A site lined with leucine, valine and aromatic rings poses a problem of fit: a binder has to cover greasy surface with side chains of suitable size while accommodating the polar groups around it. Here that site belongs to a DUF1439 domain-containing protein from Hydrogenophaga, and the binder is a 63-residue minibinder with three helices.

Target sequence: MTLPVLPRRRLAAASLTLLALAGCNALPTGPRQVNISEAQLLERIATRFPVKQRYLGLLETTLDQPRLRLRPEENRVGTLVNYLIALPLPGQSDIKGQLELSYGLRFEPSDTTLRLTQARVERLDVDGMNAAQAAQVKKVGGLLAEDLLNEAVVHRFKKEDLESLAGRGYRPGALRVVPGGLQLTLEPLPR

Starting binder: MTDDELFKEIIKDMAKKVGDEKSAEKYVKMYEKLSKESGDPKFALGVLALALLGKLLLQTIFN

Modelled complex:
């Protein structure tokens, strides 16, 4: 283990720093916050769209036009997309509409992952269905999406990125949804 | 091969492609129930595709 490099604060303002030096470890600047704007989030996500999949060369699904719906009061991110399902049958109309999922995000320090929490279907609009069909779609879709989404899609931070951050004396901490984006708190590492 | 049999194979391929092949039998059973209740296998296939799009969306966002 190398000794951690303690960040040396500038002590250039001698009169101000006399009081700050008396409590330098107690300064409120210990944790740091990094803001990630909604536009930055959307830009990263949008590069992955449109998503087209074919199944046995017959059924085609498309997801497109992602939009973010931040929900700071619930600490959740919503993602809204347009979808199209092209059925492999003559005379059959495509199924289309909008799908919104919301989810919480948190950093899990025990395995250094970003975890999705409590994924939820917020909107499932289906164009052209009658009320009975729409009710069946919502019921089945909700059950399947809830089951599938609760297996948590996670991101694993790259080791080199975590090592770079640790070299600066920090680790990822709380991730909060705020108006306009996400706020990641960087926590000072213990010695 | 009947349409019903083809739709079941499509659902299995969908489960495989969203990384959940272990649940393929569950999805086929949901398709069978919905097809029987609605009398419309095309509708049932569409509903299963829609339900699995939720997982695809999350994989797209986080992958």
């Amino acid at each position: 283990m190398t000794l951690p490099v303690l960040p040396r604060r500038r002590l250039a303002a001698a009169s101000l720093t006399l009081l700050a030096l008396a409590g330098c470890n107690a300064l409120p600047t210990g944790p740091r916050q990094v803001n990630i704007s909604e536009a930055q989030l959307l830009e990263r996500i949008a590069t992955r769209f449109p998503v087209k999949q074919r199944y046995l060369g017959l059924l085609e699904t498309t997801l497109d036009q992602p939009r973010l719906r931040l929900r700071p009061e619930e600490n959740r991110v919503g993602t809204l997309v347009n979808y199209l399902i092209a059925l492999p049958l003559p005379g059959q109309s495509d199924i289309k509409g909008q799908l919104e999922l919301s989810y919480g995000l948190r950093f899990e320090p025990s395995d250094t992952t970003l975890r999705l929490t409590q994924a939820r279907v917020e909107r499932l609009d289906v164009d052209g269905m009658n009320a009975a069909q729409a009710a069946q779609v919502k019921k089945v879709g909700g059950l399947l999406a809830e089951d599938l989404l609760n297996e948590a899609v996670v991101h694993r931070f790259k080791k080199e990125d975590l090592e770079s951050l640790a070299g600066r004396g920090y680790r990822p901490g709380a991730l909060r949804v705020v108006p306009g984006g996400l706020q990641l708190t960087l926590e000072p590492l213990p010695r | 091969m009947t349409d019903d049999e083809l739709f079941k194979e499509i659902i299995k391929d969908m489960a495989k492609k969203v990384g959940d092949e272990k649940s393929a039998e569950k999805y086929v059973k949901m398709y069978e129930k919905l097809s029987k209740e609605s009398g419309d296998p095309k509708f049932a296939l569409g509903v299963l595709a829609l339900a699995l799009l939720g997982k695809l969306l999350l994989q797209t966002i986080f992958n």

All structures here are computed, and every effect on binding is a judgment drawn from a prediction of the interface rather than a measurement. Each variant is made from, and compared with, the best design so far, called the parent.

What does E9I do in the binder's first helix? It is predicted to be harmless. Isoleucine rests against target L56, which the glutamate only grazed, but the extra contact brings no clear advantage, and the parent stays.

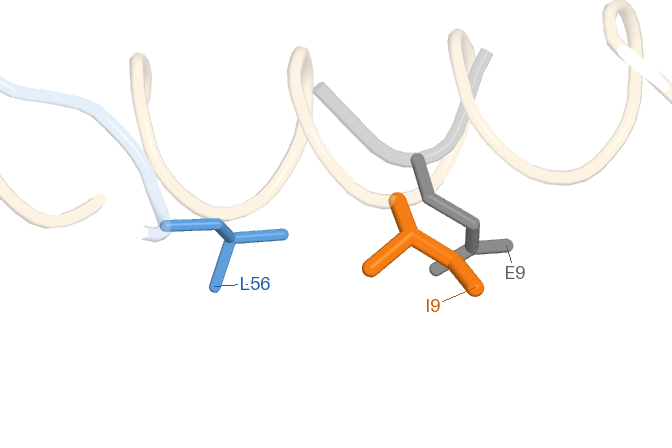
E9I beside target L56, with the old side chain gray, the new one orange and target residues blue, as in every close-up. Each close-up shows one of several predicted models, with close polar atoms joined by dashes; the description keeps to bonds found in a majority of the models.

How does the third helix take L57S/F62Q? The modelled interface deteriorates sharply. Serine trades the leucine's contacts with target F49, V81 and L101 for V51, while glutamine gives up the ring's contacts with target Y103, L105 and L116, and the binder shifts. Polar groups probably suit this greasy surface poorly, though the blame cannot be divided between the mutations.

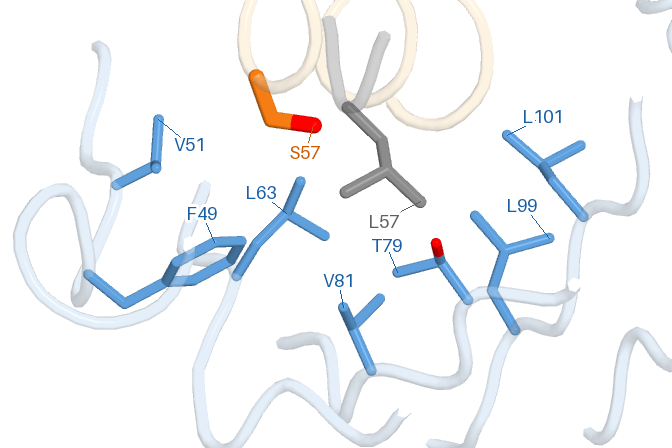
L57S among target residues including F49, V51, V81 and L101.

What about E9N/M30V, in the first and second helices? The calculation shows no real preference. Asparagine skims target L56 much as glutamate did, and the shorter valine loses the methionine's contact with target L144, apparently at little cost.

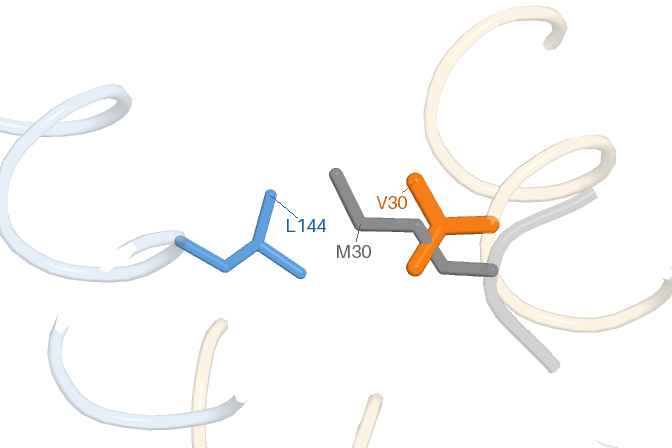
M30V next to target L144.

Does K55R, in the third helix, matter? Predicted binding stays about level. The lysine's salt bridge to target E151 disappears, and arginine only brushes target L148 and L149, suggesting that this ion pair contributes little.

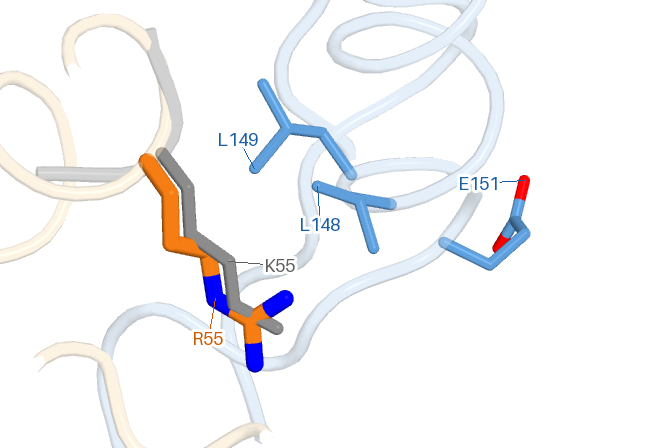
K55R with target L148, L149 and E151.

How does K26Y/N63V fare, changing the second helix and the C-terminus? It is expected to bind about as well as the parent. Tyrosine exchanges a salt bridge with target D147 for packing against target L144, while valine loses a backbone hydrogen bond with target R48. The effects may be small, or may cancel.

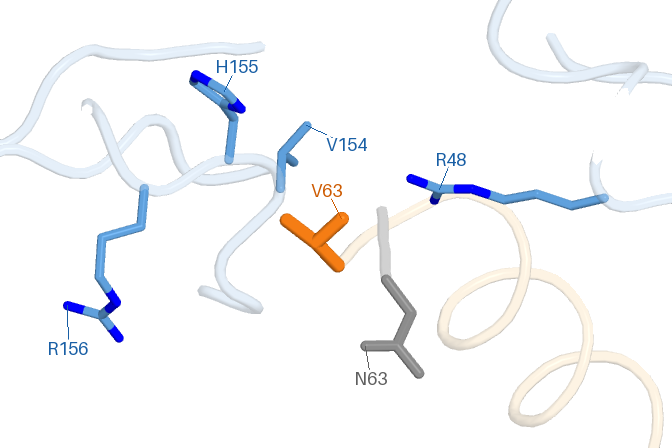
N63V near target R48, V154, H155 and R156.

What follows from F43V/F62M, at opposite ends of the third helix? The result is a predicted loss. Valine keeps target M129 and V137 but loses Q136. Methionine leaves target Y103, L105 and L116 for R44, V154 and H155, and the binder repositions. New backbone hydrogen bonds seem not to repay the lost aromatic packing, although neither mutation is tested alone.

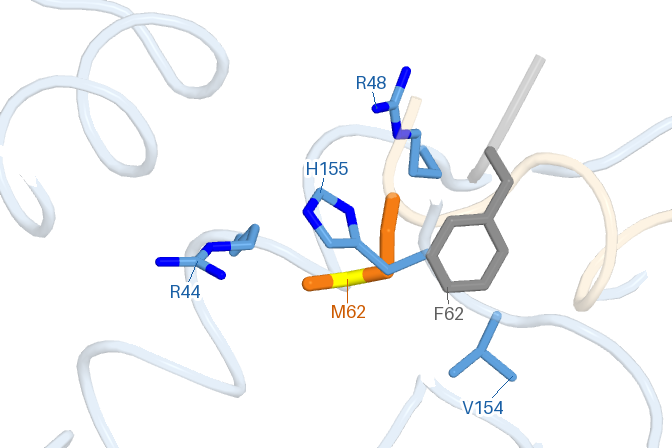
F62M with target R44, R48, V154 and H155, the old binder overlaid on the new pose.

And L53Q/Q59A, within that same helix? This variant is expected to be a weaker binder. Binder L53 lay against target T61, L63, Y83 and I85; glutamine hydrogen-bonds to target Y55 and T61 but abandons Y83 and I85. Since binder Q59 had no consistent partner, lost hydrophobic packing at position 53 is the likelier cause, though unproven.

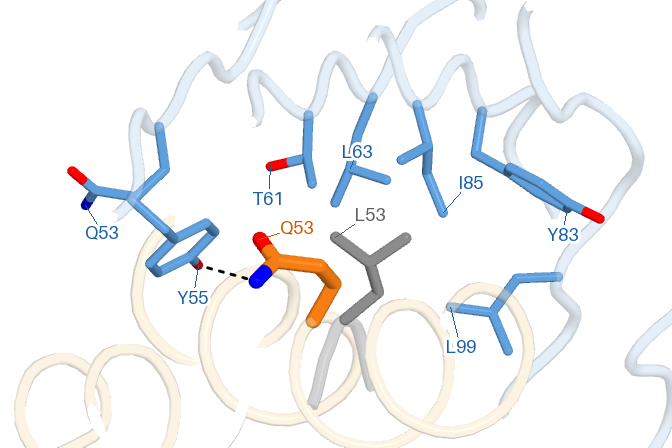
L53Q amid target residues including Y55, T61, L63, Y83 and I85.

What happens when L45F/L57A enlarges one third-helix side chain and shrinks another? The modelled interface improves, and this variant becomes the parent. Phenylalanine keeps target L87 and also reaches L59, while alanine retains only light contact with target F49 and L63. Either mutation could be responsible, but leucine at binder position 57 is evidently dispensable in this combination.

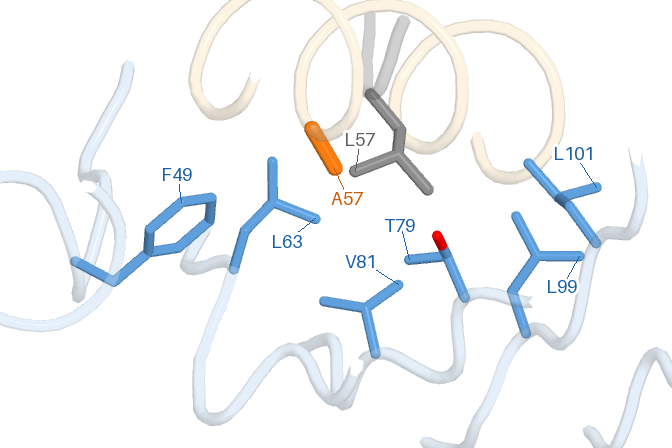
L57A facing target residues including F49, L63, V81 and L101.

What does A51M do midway along the third helix? It brings a predicted gain and is carried forward. Alanine touched target L148, whereas methionine extends to target L99, V121, G141, L144 and A145. Its flexible, nonpolar chain plausibly fills space that a methyl group left empty.

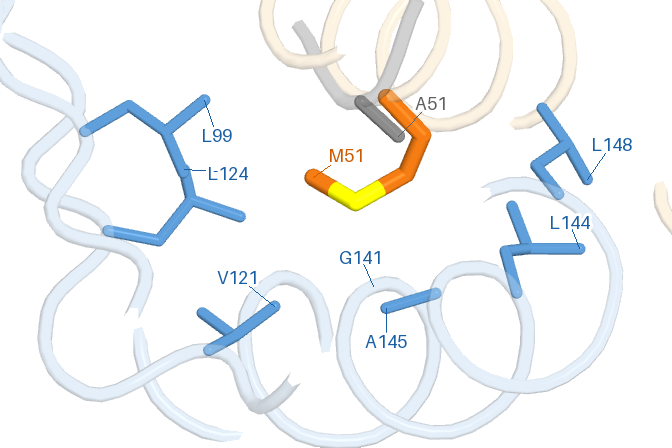
A51M among target residues including L99, V121, L144 and A145.

How is a charge received at the start of that helix, in F43D? The calculation neither favors nor disfavors it, so the parent stands. The ring's contacts with target Q136, V137 and V140 vanish, and aspartate finds no lasting partner. This patch appears to contribute little in the current parent.

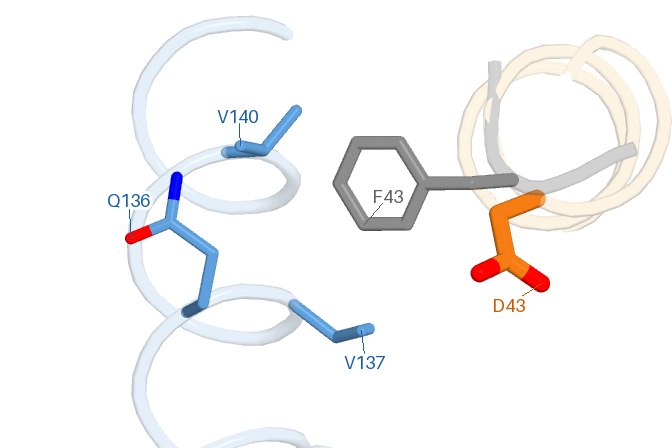
F43D beside target Q136, V137 and V140.

What comes of trimming the third helix with L50A? It is favored by the calculation and joins the parent. Alanine keeps target Y83 but loses I85, while binder M30 gains contact with target L143 and L144. The local contacts do not explain the gain; perhaps a smaller residue lets the helices settle more comfortably.

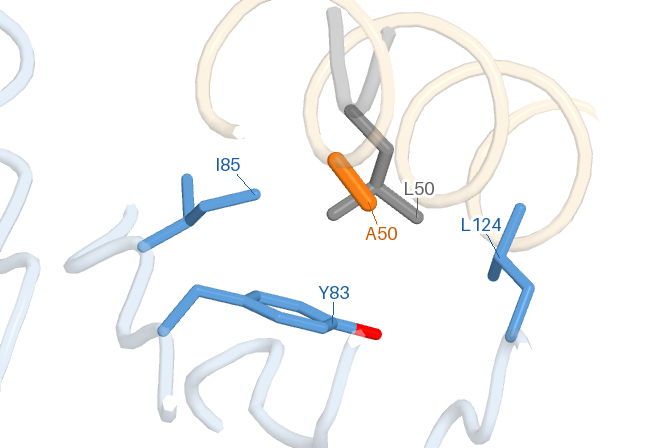
L50A with target Y83, I85 and L124.

Does N63Q change anything at the C-terminus? It is predicted to be neutral and is not kept. Backbone hydrogen bonds with target R44 and V154 persist, while the one with R48 goes. Bonds made through the main chain may depend little on the side chain attached.

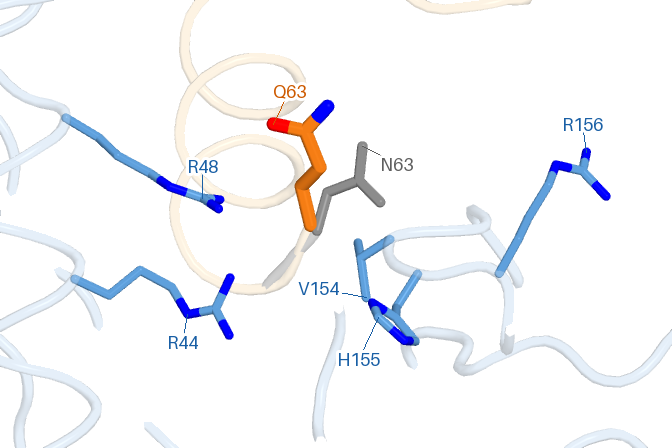
N63Q near target residues including R44, R48 and V154.

What about L56M in the binder's third helix? The modelled interface is about as good as before. Methionine preserves the contact with target L63 and adds target Q53, too little to displace the parent.

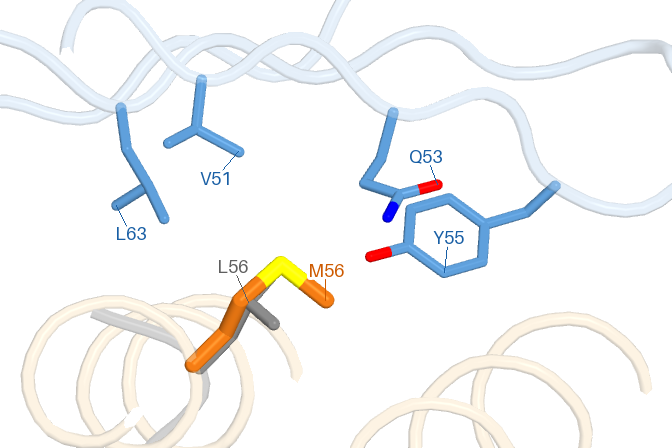
L56M with target V51, Q53, Y55 and L63.

How does I61T fare near the end of that helix? No clear gain or loss is predicted. Threonine stays against target I45, loses target F49 and picks up a backbone hydrogen bond with target R44. Being branched like isoleucine, it may preserve enough of the shape.

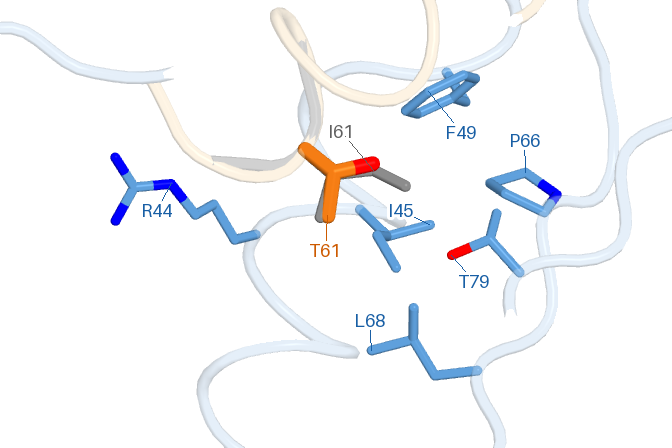
I61T among target residues including R44, I45 and F49.

And T60Q, one position earlier? Expected binding is essentially unchanged. Glutamine no longer packs against target R48 but retains the backbone hydrogen bond to it, along with contacts to target F49 and V51, so most of the threonine's role survives.

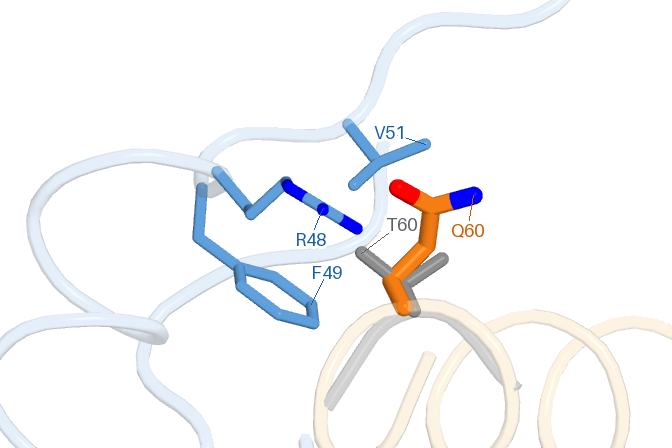
T60Q beside target R48, F49 and V51.

What if the third helix takes a positive charge through L56R? The mutation is predicted to be harmless. Arginine still lies against target L63 and hydrogen-bonds to target Q53. As with methionine, a long aliphatic stretch probably stands in for leucine.

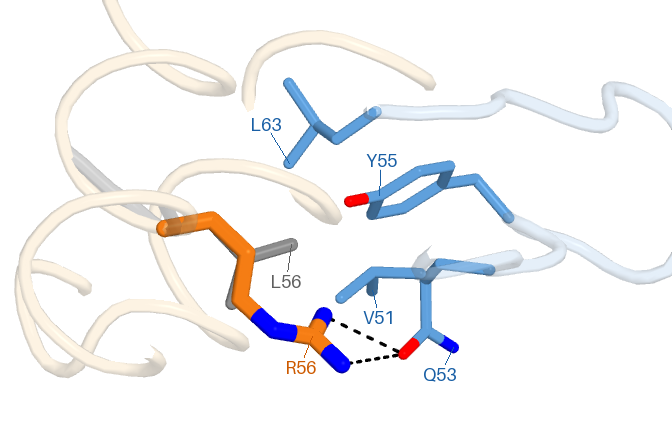
L56R with target V51, Q53, Y55 and L63.

What does D40N/L48F do, pairing a loop change with a third-helix one? The calculation places it level with the parent. Asparagine loses the aspartate's hydrogen bond to target Q133, while phenylalanine keeps target L144 and adds L148. Binder M30 meanwhile loses target L144, so packing may simply be redistributed.

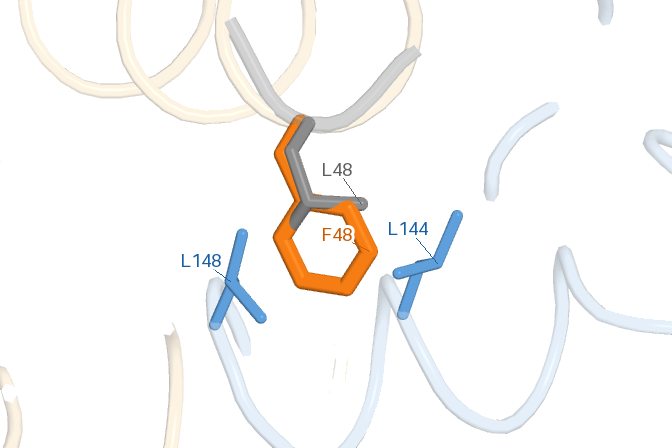
L48F against target L144 and L148.

Does reversing a first-helix charge with E9R make a difference? Very little, by the prediction. Arginine, like glutamate, only grazes target L56, consistent with a peripheral position where isoleucine and asparagine were also tolerated.

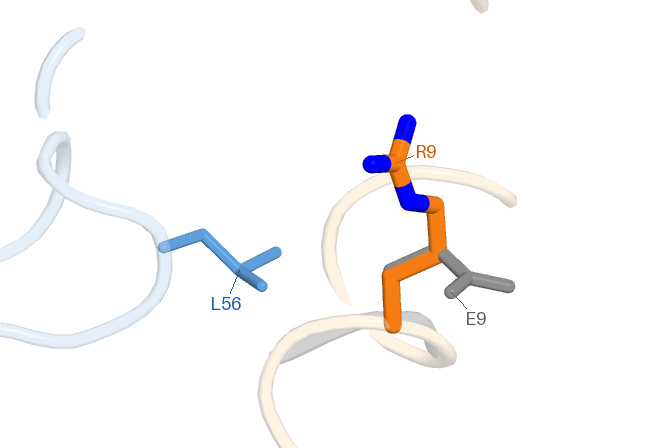
E9R next to target L56.

The best design overall is L45F/L50A/A51M/L57A, which is expected to be a much stronger binder than the start and has a confidently modelled interface.

Final binder: MTDDELFKEIIKDMAKKVGDEKSAEKYVKMYEKLSKESGDPKFAFGVLAAMLLGKLALQTIFN

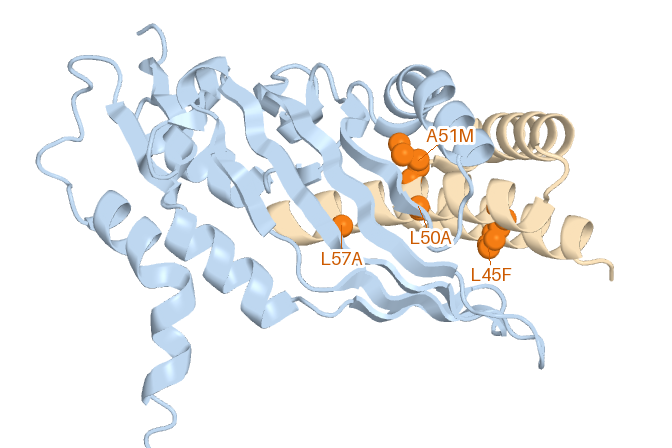
The final complex, with the target pale blue, the binder pale orange and side chains that differ from the start as orange spheres.

The predictions favor a binder whose third helix presents a hydrophobic surface of carefully varied height. Methionine at 51 reaches toward target V121, L124, L144 and L149, while alanine is preferred to leucine at 50, against target Y83. Phenylalanine at 45 and alanine at 57 are favored as a pair. Binder L53 covers target T61, L63 and I85, and binder L58 and F62 lie around target Y103, although position 58 was never varied. The other helices add support, with binder I10, D13, M14 and K17 around target Y55, and binder Y27 and M30 against target L148.

The calculations argue against making the central hydrophobic positions polar or removing the ring at 62: every disfavored variant changes binder L53 or F62, though always alongside a second mutation, and the largest loss pairs serine at 57 with glutamine at 62. Binder positions 9, 55, 56, 60, 61 and 63 accept the replacements tried, as does 43 when changed alone. In these models, the target rewards well-fitted nonpolar side chains more than additional hydrogen bonds or salt bridges.